# Mutating a nanobody against a cupin domain protein

The target was an (S)-ureidoglycine aminohydrolase cupin domain-containing protein, possibly a single domain of it. Its binding site combined several beta strands with nearby loops.

Target sequence: MKNDQSRLVRIDAGPMKNPVPGKPRRPLSGDAAFRTVTAFEGNGGKAEAGVWESTAGVFQSNTTGYIEFGYIVEGSARLVDPDGTVHELTVGEAFVMPEGYTGRWEVDQFVKKIYFITRM

Starting nanobody (VHH) sequence: QVQLQESGGGLVQPGGSLRLSCAASGFTSNDYWMYWVRQAPGEGREWVSVIYVPDGSTYYADSVKGRFTIARDNVKNTLYLLMDSLKSDDTAVYYCAASEGDSGGYLDIDHWGQGTQVTVSS

Co-folded model of the target and the binder:
């Protein structure tokens, strides 16, 4: 994909084309499997947007060094703050993980999001 | 500290073969992902192949599936990319990369090599 400031980059949240597989480095339970498609890279490699999905599992987030915007497009998950506050996220709901967020994801079946990340 | 050093790039004709190597050192455990990522001039980065070091699972982009093979020598801590049936579209700088966290986006990659040029030209 070419980087061209004069062109809109669309993010296709449909069936993933050529996803990069992954899994949580910090799993807590289950066998979550990640798949990611990067649709955009900018700001000298400090900004990224794309689509991410996970199967069932529980795993920790850590956004040290970056801020993430996310928007749920399929399925559902909970994000649980370090103090135990639970945020239910379903299709159509957006969130921001501020720099340094250390909550956890709880995925009962499946979740897919579009995201934008910027590194500080 | 982790260090990644690529080698093996060069000029090759269409239909030819190359083997890229990436010497890796400085990891404190085997719990990491290793990648080959390429970038052609004026284009974004493209994932080519991924290996999960602990279990050896391998994955390939559709554009290289059946033509490229990722492999790792556990004794030498060296990652390889065996490239067969090369096409002009494969011309790029090839980077070795590693993540000790989640795989996925380029911002999740902790370590990058400096790259090795592969040019496929008649």
């Amino acid at each position: 994909m070419k980087n061209d400031q004069s062109r809109l980059v669309r993010i296709d949240a449909g069936p993933m084309k050529n996803p990069v597989p992954g899994k949580p480095r910090r799993p807590l339970s289950g066998d979550a499997a990640f798949r990611t498609v990067t649709a955009f890279e900018g700001n000298g490699g400090k900004a990224e947007a794309g689509v991410w999905e996970s199967t069932a599992g529980v795993f920790q987030s850590n956004t040290t060094g970056y801020i993430e915007f996310g928007y749920i497009v399929e399925g559902s998950a909970r994000l649980v703050d370090p103090d135990g506050t639970v945020h239910e996220l379903t299709v159509g709901e957006a969130f921001v993980m501020p720099e340094g967020y250390t909550g956890r994801w709880e995925v009962d079946q499946f979740v897919k999001k579009i995201y934008f990340i910027t590194r500080m | 500290q982790v260090q990644l050093q690529e080698s093996g790039g060069g000029l090759v004709q269409p239909g030819g073969s190359l083997r890229l190597s990436c010497a890796a050192s400085g990891f404190t455990s085997n719990d990491y992902w290793m990648y080959w990522v390429r970038q052609a001039p004026g284009e974004g980065r493209e994932w080519v192949s991924v290996i999960y070091v602990p279990d050896g699972s391998t994955y390939y982009a559709d554009s290289v599936k059946g033509r490229f093979t990722i492999a790792r020598d556990n004794v030498k801590n060296t990652l390889y990319l065996l490239m067969d049936s090369l096409k002009s579209d494969d011309t790029a700088v090839y980077y070795c990369a590693a993540s000790e966290g989640d795989s996925g986006g380029y911002l999740d990659i902790d370590h990058w090599g400096q790259g090795t040029q592969v040019t496929v030209s008649s």

All structures and outcomes here came from prediction, not from laboratory measurement. Residues are numbered sequentially along each chain, not by an antibody scheme. Each variant was made from the best design so far, and its mutation was carried forward only if it ranked higher.

## Glycine 104 to leucine

Gly104, in the binder's third complementarity-determining loop (CDR3), only grazed the target's Val20 and Thr36. The model predicted that leucine weakened the interface.

The variant could not be placed on the target with confidence. The loop may have needed glycine's small size or backbone freedom here.

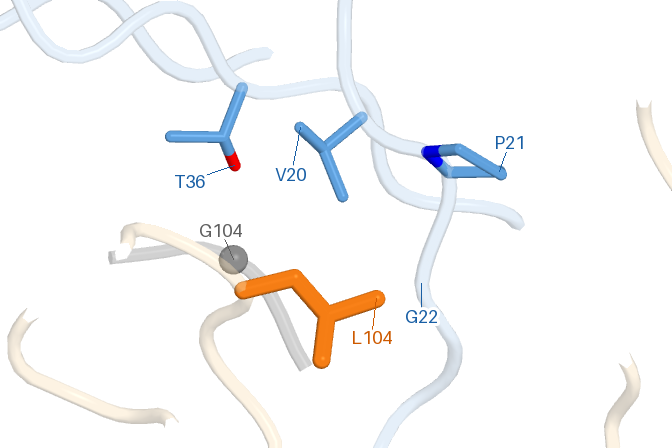
Glycine 104 to leucine, with the old residue in gray, the new one in orange, and target Val20, Pro21, Gly22 and Thr36 in blue. Dashes in these pictures mark polar contacts in a single prediction; the description keeps to bonds found in a majority of the models.

## Glycine 101 to glutamine

Gly101, also in CDR3, made only slight contact with the target's Arg25. When the glutamine variant was compared with the best design so far, its predicted binding was worse.

No reliable pose emerged to explain this, although a side chain could have hindered a bend in the loop.

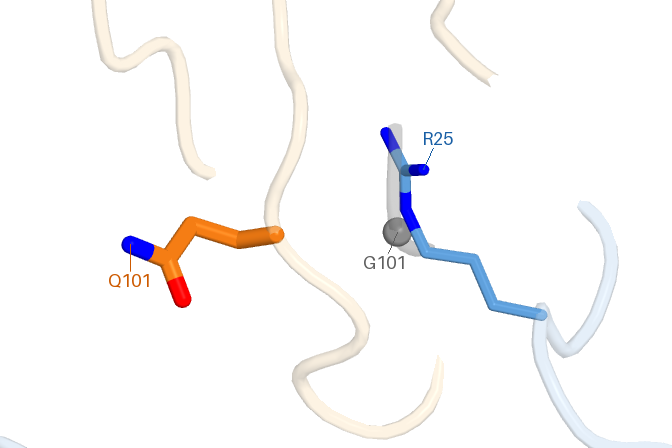
Glycine 101 to glutamine, beside target Arg25.

## Glutamate 100 to aspartate

Glu100 of CDR3 formed a backbone hydrogen bond with the target's Arg25. The computed effect of aspartate on binding was negative.

The new contacts were uncertain. Aspartate keeps the charge but is one methylene shorter, which suggested that negative charge alone was not enough.

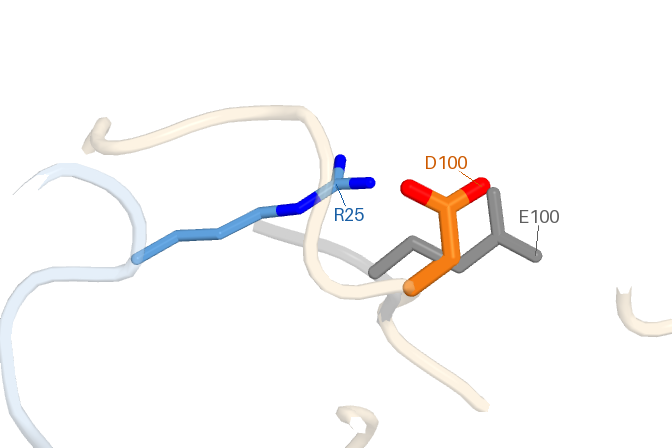
Glutamate 100 to aspartate, laid onto the earlier design's pose, with target Arg25.

## Aspartate 55 to glycine

Asp55, in the binder's CDR2, made a salt bridge with the target's Lys23. Judged against the best design so far, glycine gave greatly diminished predicted binding.

The model found no convincing arrangement for this complex. Glycine cannot pair with a lysine's positive charge, so losing the salt bridge was a likely cause.

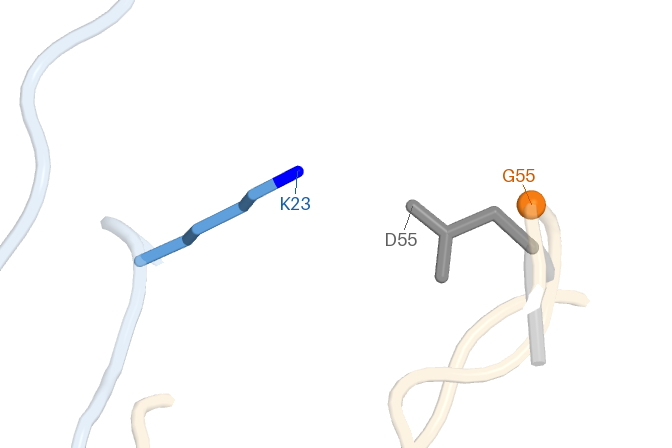
Aspartate 55 to glycine, beside target Lys23.

## Leucine 107 to glycine

Leu107 of CDR3 lay against the target's Lys46, Ala47, Glu48 and Ile117, with backbone hydrogen bonds to Glu48 and Arg119. With glycine in its place, the binder was expected to bind far more loosely.

No dependable pose was obtained. Removing the side chain probably cost nonpolar packing against the strands and loosened the backbone that made those bonds.

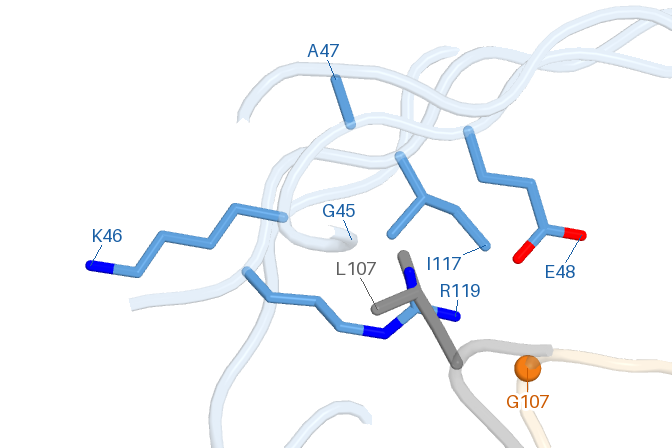
Leucine 107 to glycine, among target Lys46, Ala47, Glu48, Ile117 and Arg119.

## Glycine 105 to leucine

Gly105 of CDR3 lightly brushed the target's Thr36, Thr38 and Glu48. As for leucine here, the modelled binder held the target more loosely.

Its placement was unresolved. A branched, nonpolar side chain may have suited these polar neighbors poorly.

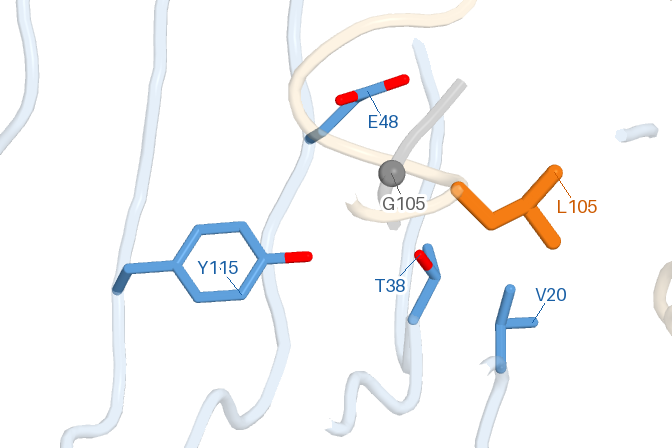
Glycine 105 to leucine, with target Val20, Thr38, Glu48 and Tyr115.

## Leucine 107 to alanine

This mutation trimmed the binder's Leu107, which rested on target residues Lys46 to Glu48 and Ile117, to a methyl group. The model indicated that alanine weakened the interface.

The pose was uncertain, but the penalty was smaller than with glycine. Alanine perhaps preserved some packing and backbone stiffness while lacking leucine's reach.

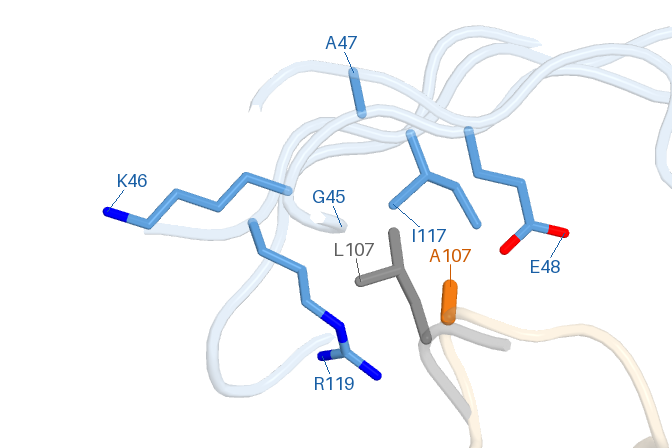
Leucine 107 to alanine, among target Lys46, Ala47, Glu48, Ile117 and Arg119.

## Aspartate 102 to tryptophan

Asp102 of CDR3 sat against the target's Pro24. Set beside the best design so far, the tryptophan variant was about equivalent in predicted binding, and it was not kept.

Trp102 contacted the target's Val20, Gly22 and Phe34 and made backbone-to-backbone hydrogen bonds with Lys23 and Arg25. The pose shifted, adding a salt bridge from binder Asp31 to target Lys23, while binder Tyr35 and Asp62 settled against Val20 and Asn18, respectively. These gains may have been offset by the cost of accommodating the large ring.

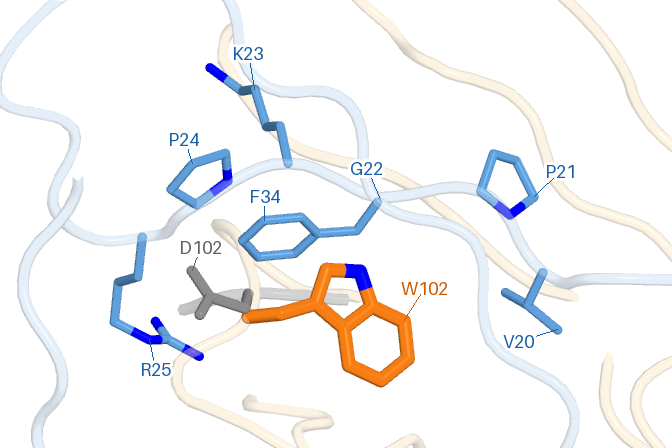
Aspartate 102 to tryptophan, with target Val20 through Arg25 and Phe34.

## Glutamate 100 to tryptophan

A large aromatic residue replaced the binder's Glu100, which had a backbone hydrogen bond with target Arg25. The predicted effect on binding was negative.

No trustworthy contacts could be read. Together with the aspartate result, this suggested a preference for both glutamate's length and its charge near the arginine.

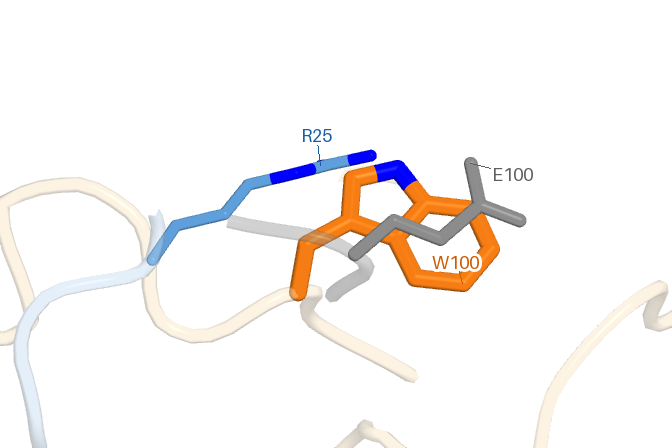
Glutamate 100 to tryptophan, beside target Arg25.

## Glycine 105 to arginine

The binder's Gly105 had only marginal contact with target Thr36, Thr38 and Glu48. Relative to the best design so far, arginine conferred improved predicted binding, and it was carried forward.

Arg105 formed a salt bridge with the target's Glu68, hydrogen-bonded to Tyr66 and lay along Tyr115 and Ile117. These gains apparently outweighed the nearby like charge of target Lys113. Since leucine had ranked below glycine, the benefit probably came from a long chain with a charged tip, not from bulk alone.

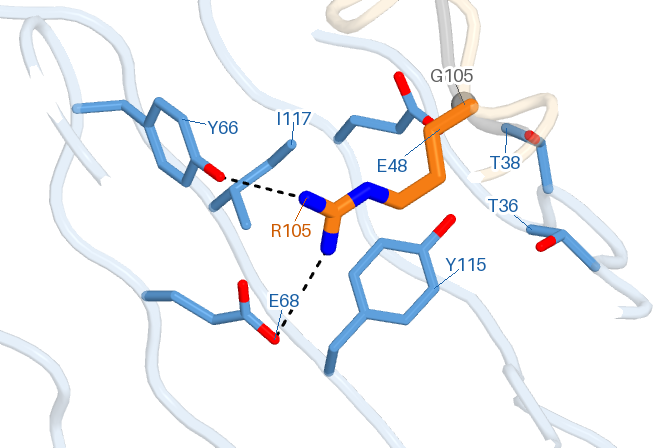
Glycine 105 to arginine, with target Tyr66, Glu68, Tyr115 and Ile117 among the residues drawn.

## Tyrosine 59 to leucine

In the design now carrying Arg105, Tyr59 of CDR2 rested on the target's Pro21. Once leucine was substituted, the binder was predicted to bind more loosely.

Leu59 still touched Pro21, while binder Leu107 lost contact with target Ala47. Aromatic faces stack well against proline rings, and leucine may have been a poorer match.

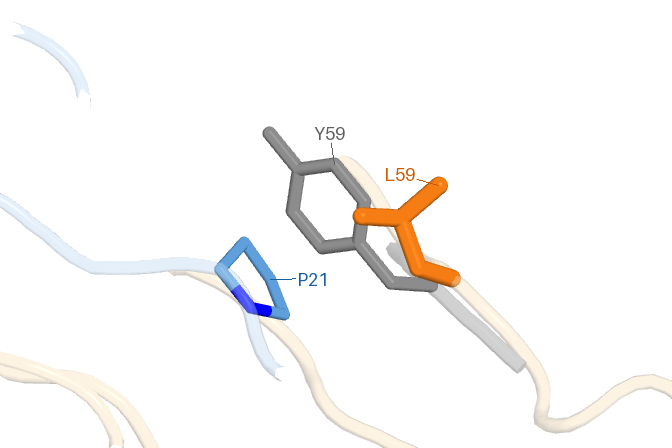
Tyrosine 59 to leucine, beside target Pro21.

## Aspartate 102 to glycine

In the Arg105 design, binder Asp102 made a backbone-to-backbone hydrogen bond with target Lys23 and a salt bridge with Arg25. With glycine here, the modelled binder held the target more tightly, and this became the best design so far.

Gly102 kept the backbone bond and gave up the salt bridge, while neighboring Ser103 gained a backbone hydrogen bond with target Thr36. Added flexibility may have let the loop settle against the strand. Tryptophan's earlier neutral result also suggested that the aspartate side chain was dispensable.

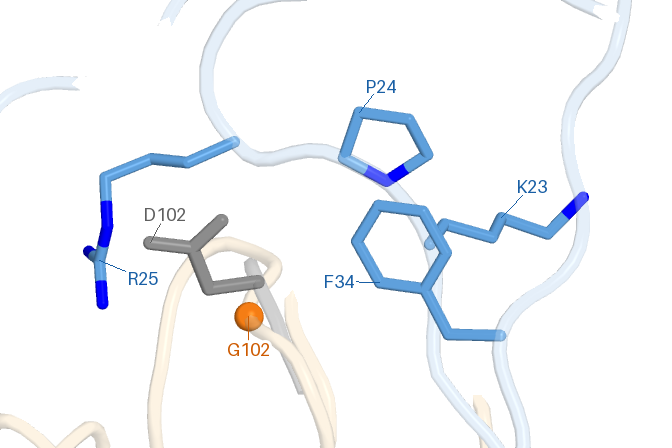
Aspartate 102 to glycine, with target Lys23, Pro24, Arg25 and Phe34.

## Tyrosine 106 to lysine

With Gly102 and Arg105 in place, Tyr106 of CDR3 leaned on the target's Thr38 and Glu41 and had a backbone hydrogen bond with Glu48. According to the model, lysine weakened the interface.

Lys106 retained the Glu41 contact and the backbone bond but lost Thr38. Elsewhere, binder Arg45 stopped packing against target Glu41, and binder Val50 met target Pro21. A positive charge near glutamates apparently did not replace the broad surface of tyrosine's ring.

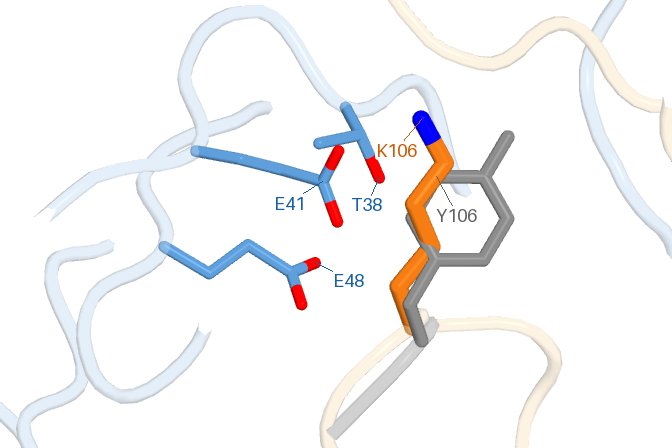
Tyrosine 106 to lysine, with target Thr38, Glu41 and Glu48.

## Tyrosine 106 to histidine

A smaller ring replaced the binder's Tyr106, which spanned target Thr38 and Glu41. The computed effect on binding was strongly negative.

The variant could not be positioned reliably, so contacts did not explain the size of the loss. Both replacements suggested that tyrosine's particular size and shape mattered.

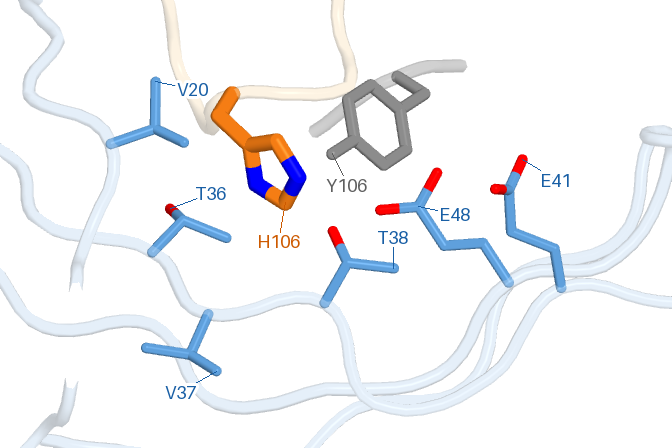
Tyrosine 106 to histidine, laid onto the earlier design's pose, near target Thr36, Thr38, Glu41 and Glu48.

## Arginine 105 to glutamine

The binder's Arg105 paired with target Glu68, hydrogen-bonded to Tyr66 and lay against Thr36, Tyr115 and Ile117. Compared with the best design so far, the glutamine variant was judged far worse in predicted binding.

Gln105 instead touched the target's Phe34 and Trp52, with a hydrogen bond to Lys113 and a backbone hydrogen bond to Thr36. Binder Leu107 also lost its packing against target Arg119. Relieving the repulsion from Lys113 seemingly could not repay the loss of arginine's salt bridge and reach.

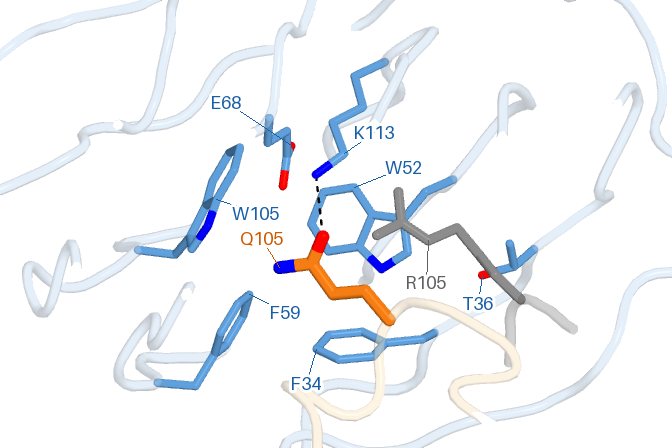
Arginine 105 to glutamine, with the old binder laid onto the new pose, near target Phe34, Thr36, Trp52, Glu68 and Lys113.

## Leucine 107 to histidine

The binder's Leu107 now nestled against target Ala47, Glu48, Ile117 and Arg119, with backbone hydrogen bonds to Glu48 and Arg119. Once histidine took its place, the binder was expected to bind more loosely.

His107 kept the backbone bond with Glu48, contacted Tyr66, Ile117 and Arg119, and hydrogen-bonded to Arg119. However, binder Arg105 lost its hydrogen bond to target Tyr66, and binder Arg45 lost its backbone bond and packing with target Glu41. The polar ring may have disturbed neighbors that leucine accommodated.

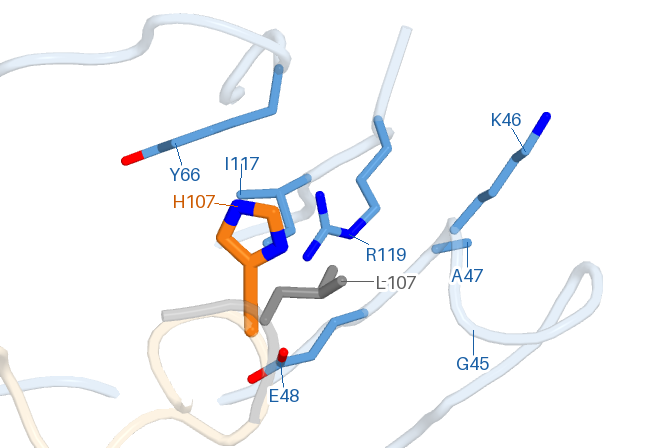
Leucine 107 to histidine, among target Ala47, Glu48, Tyr66, Ile117 and Arg119.

## The final design

The best design overall combined glycine 105 to arginine with aspartate 102 to glycine. Its predicted binding was far better than that of the start, and its interface was modelled with moderate confidence.

Final sequence: QVQLQESGGGLVQPGGSLRLSCAASGFTSNDYWMYWVRQAPGEGREWVSVIYVPDGSTYYADSVKGRFTIARDNVKNTLYLLMDSLKSDDTAVYYCAASEGGSGRYLDIDHWGQGTQVTVSS

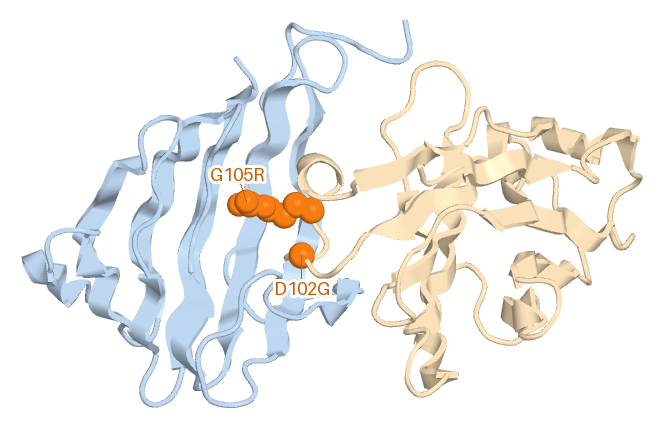
The final complex, with the target in pale blue, the binder in pale orange and the changed residues, Gly102 and Arg105, as orange spheres.

## What this target wants from a binder

The predictions favored a CDR3 anchored on the target's strands by three adjacent side chains. Position 105 did best with a long, positive arginine reaching target Glu68 and Tyr66, position 106 with tyrosine across Thr38 and Glu41, and position 107 with nonpolar leucine against Ala47 and Ile117. Glycine was favored at binder positions 101, 102 and 104, probably because it let the loop bend into place.

Along the target's Pro21 to Arg25 stretch, the predictions favored the binder's aromatic Tyr59 on the proline, acidic Asp55 opposite Lys23, and Glu100 beside Arg25.

They disfavored removing the Asp55 side chain, shortening or enlarging Glu100, adding bulk at 101 or 104, and putting leucine at 59. Leucine or glutamine at 105, lysine or histidine at 106, and a small residue or polar ring at 107 also ranked lower. Extra contacts alone, as with tryptophan at 102, did not ensure better predicted binding.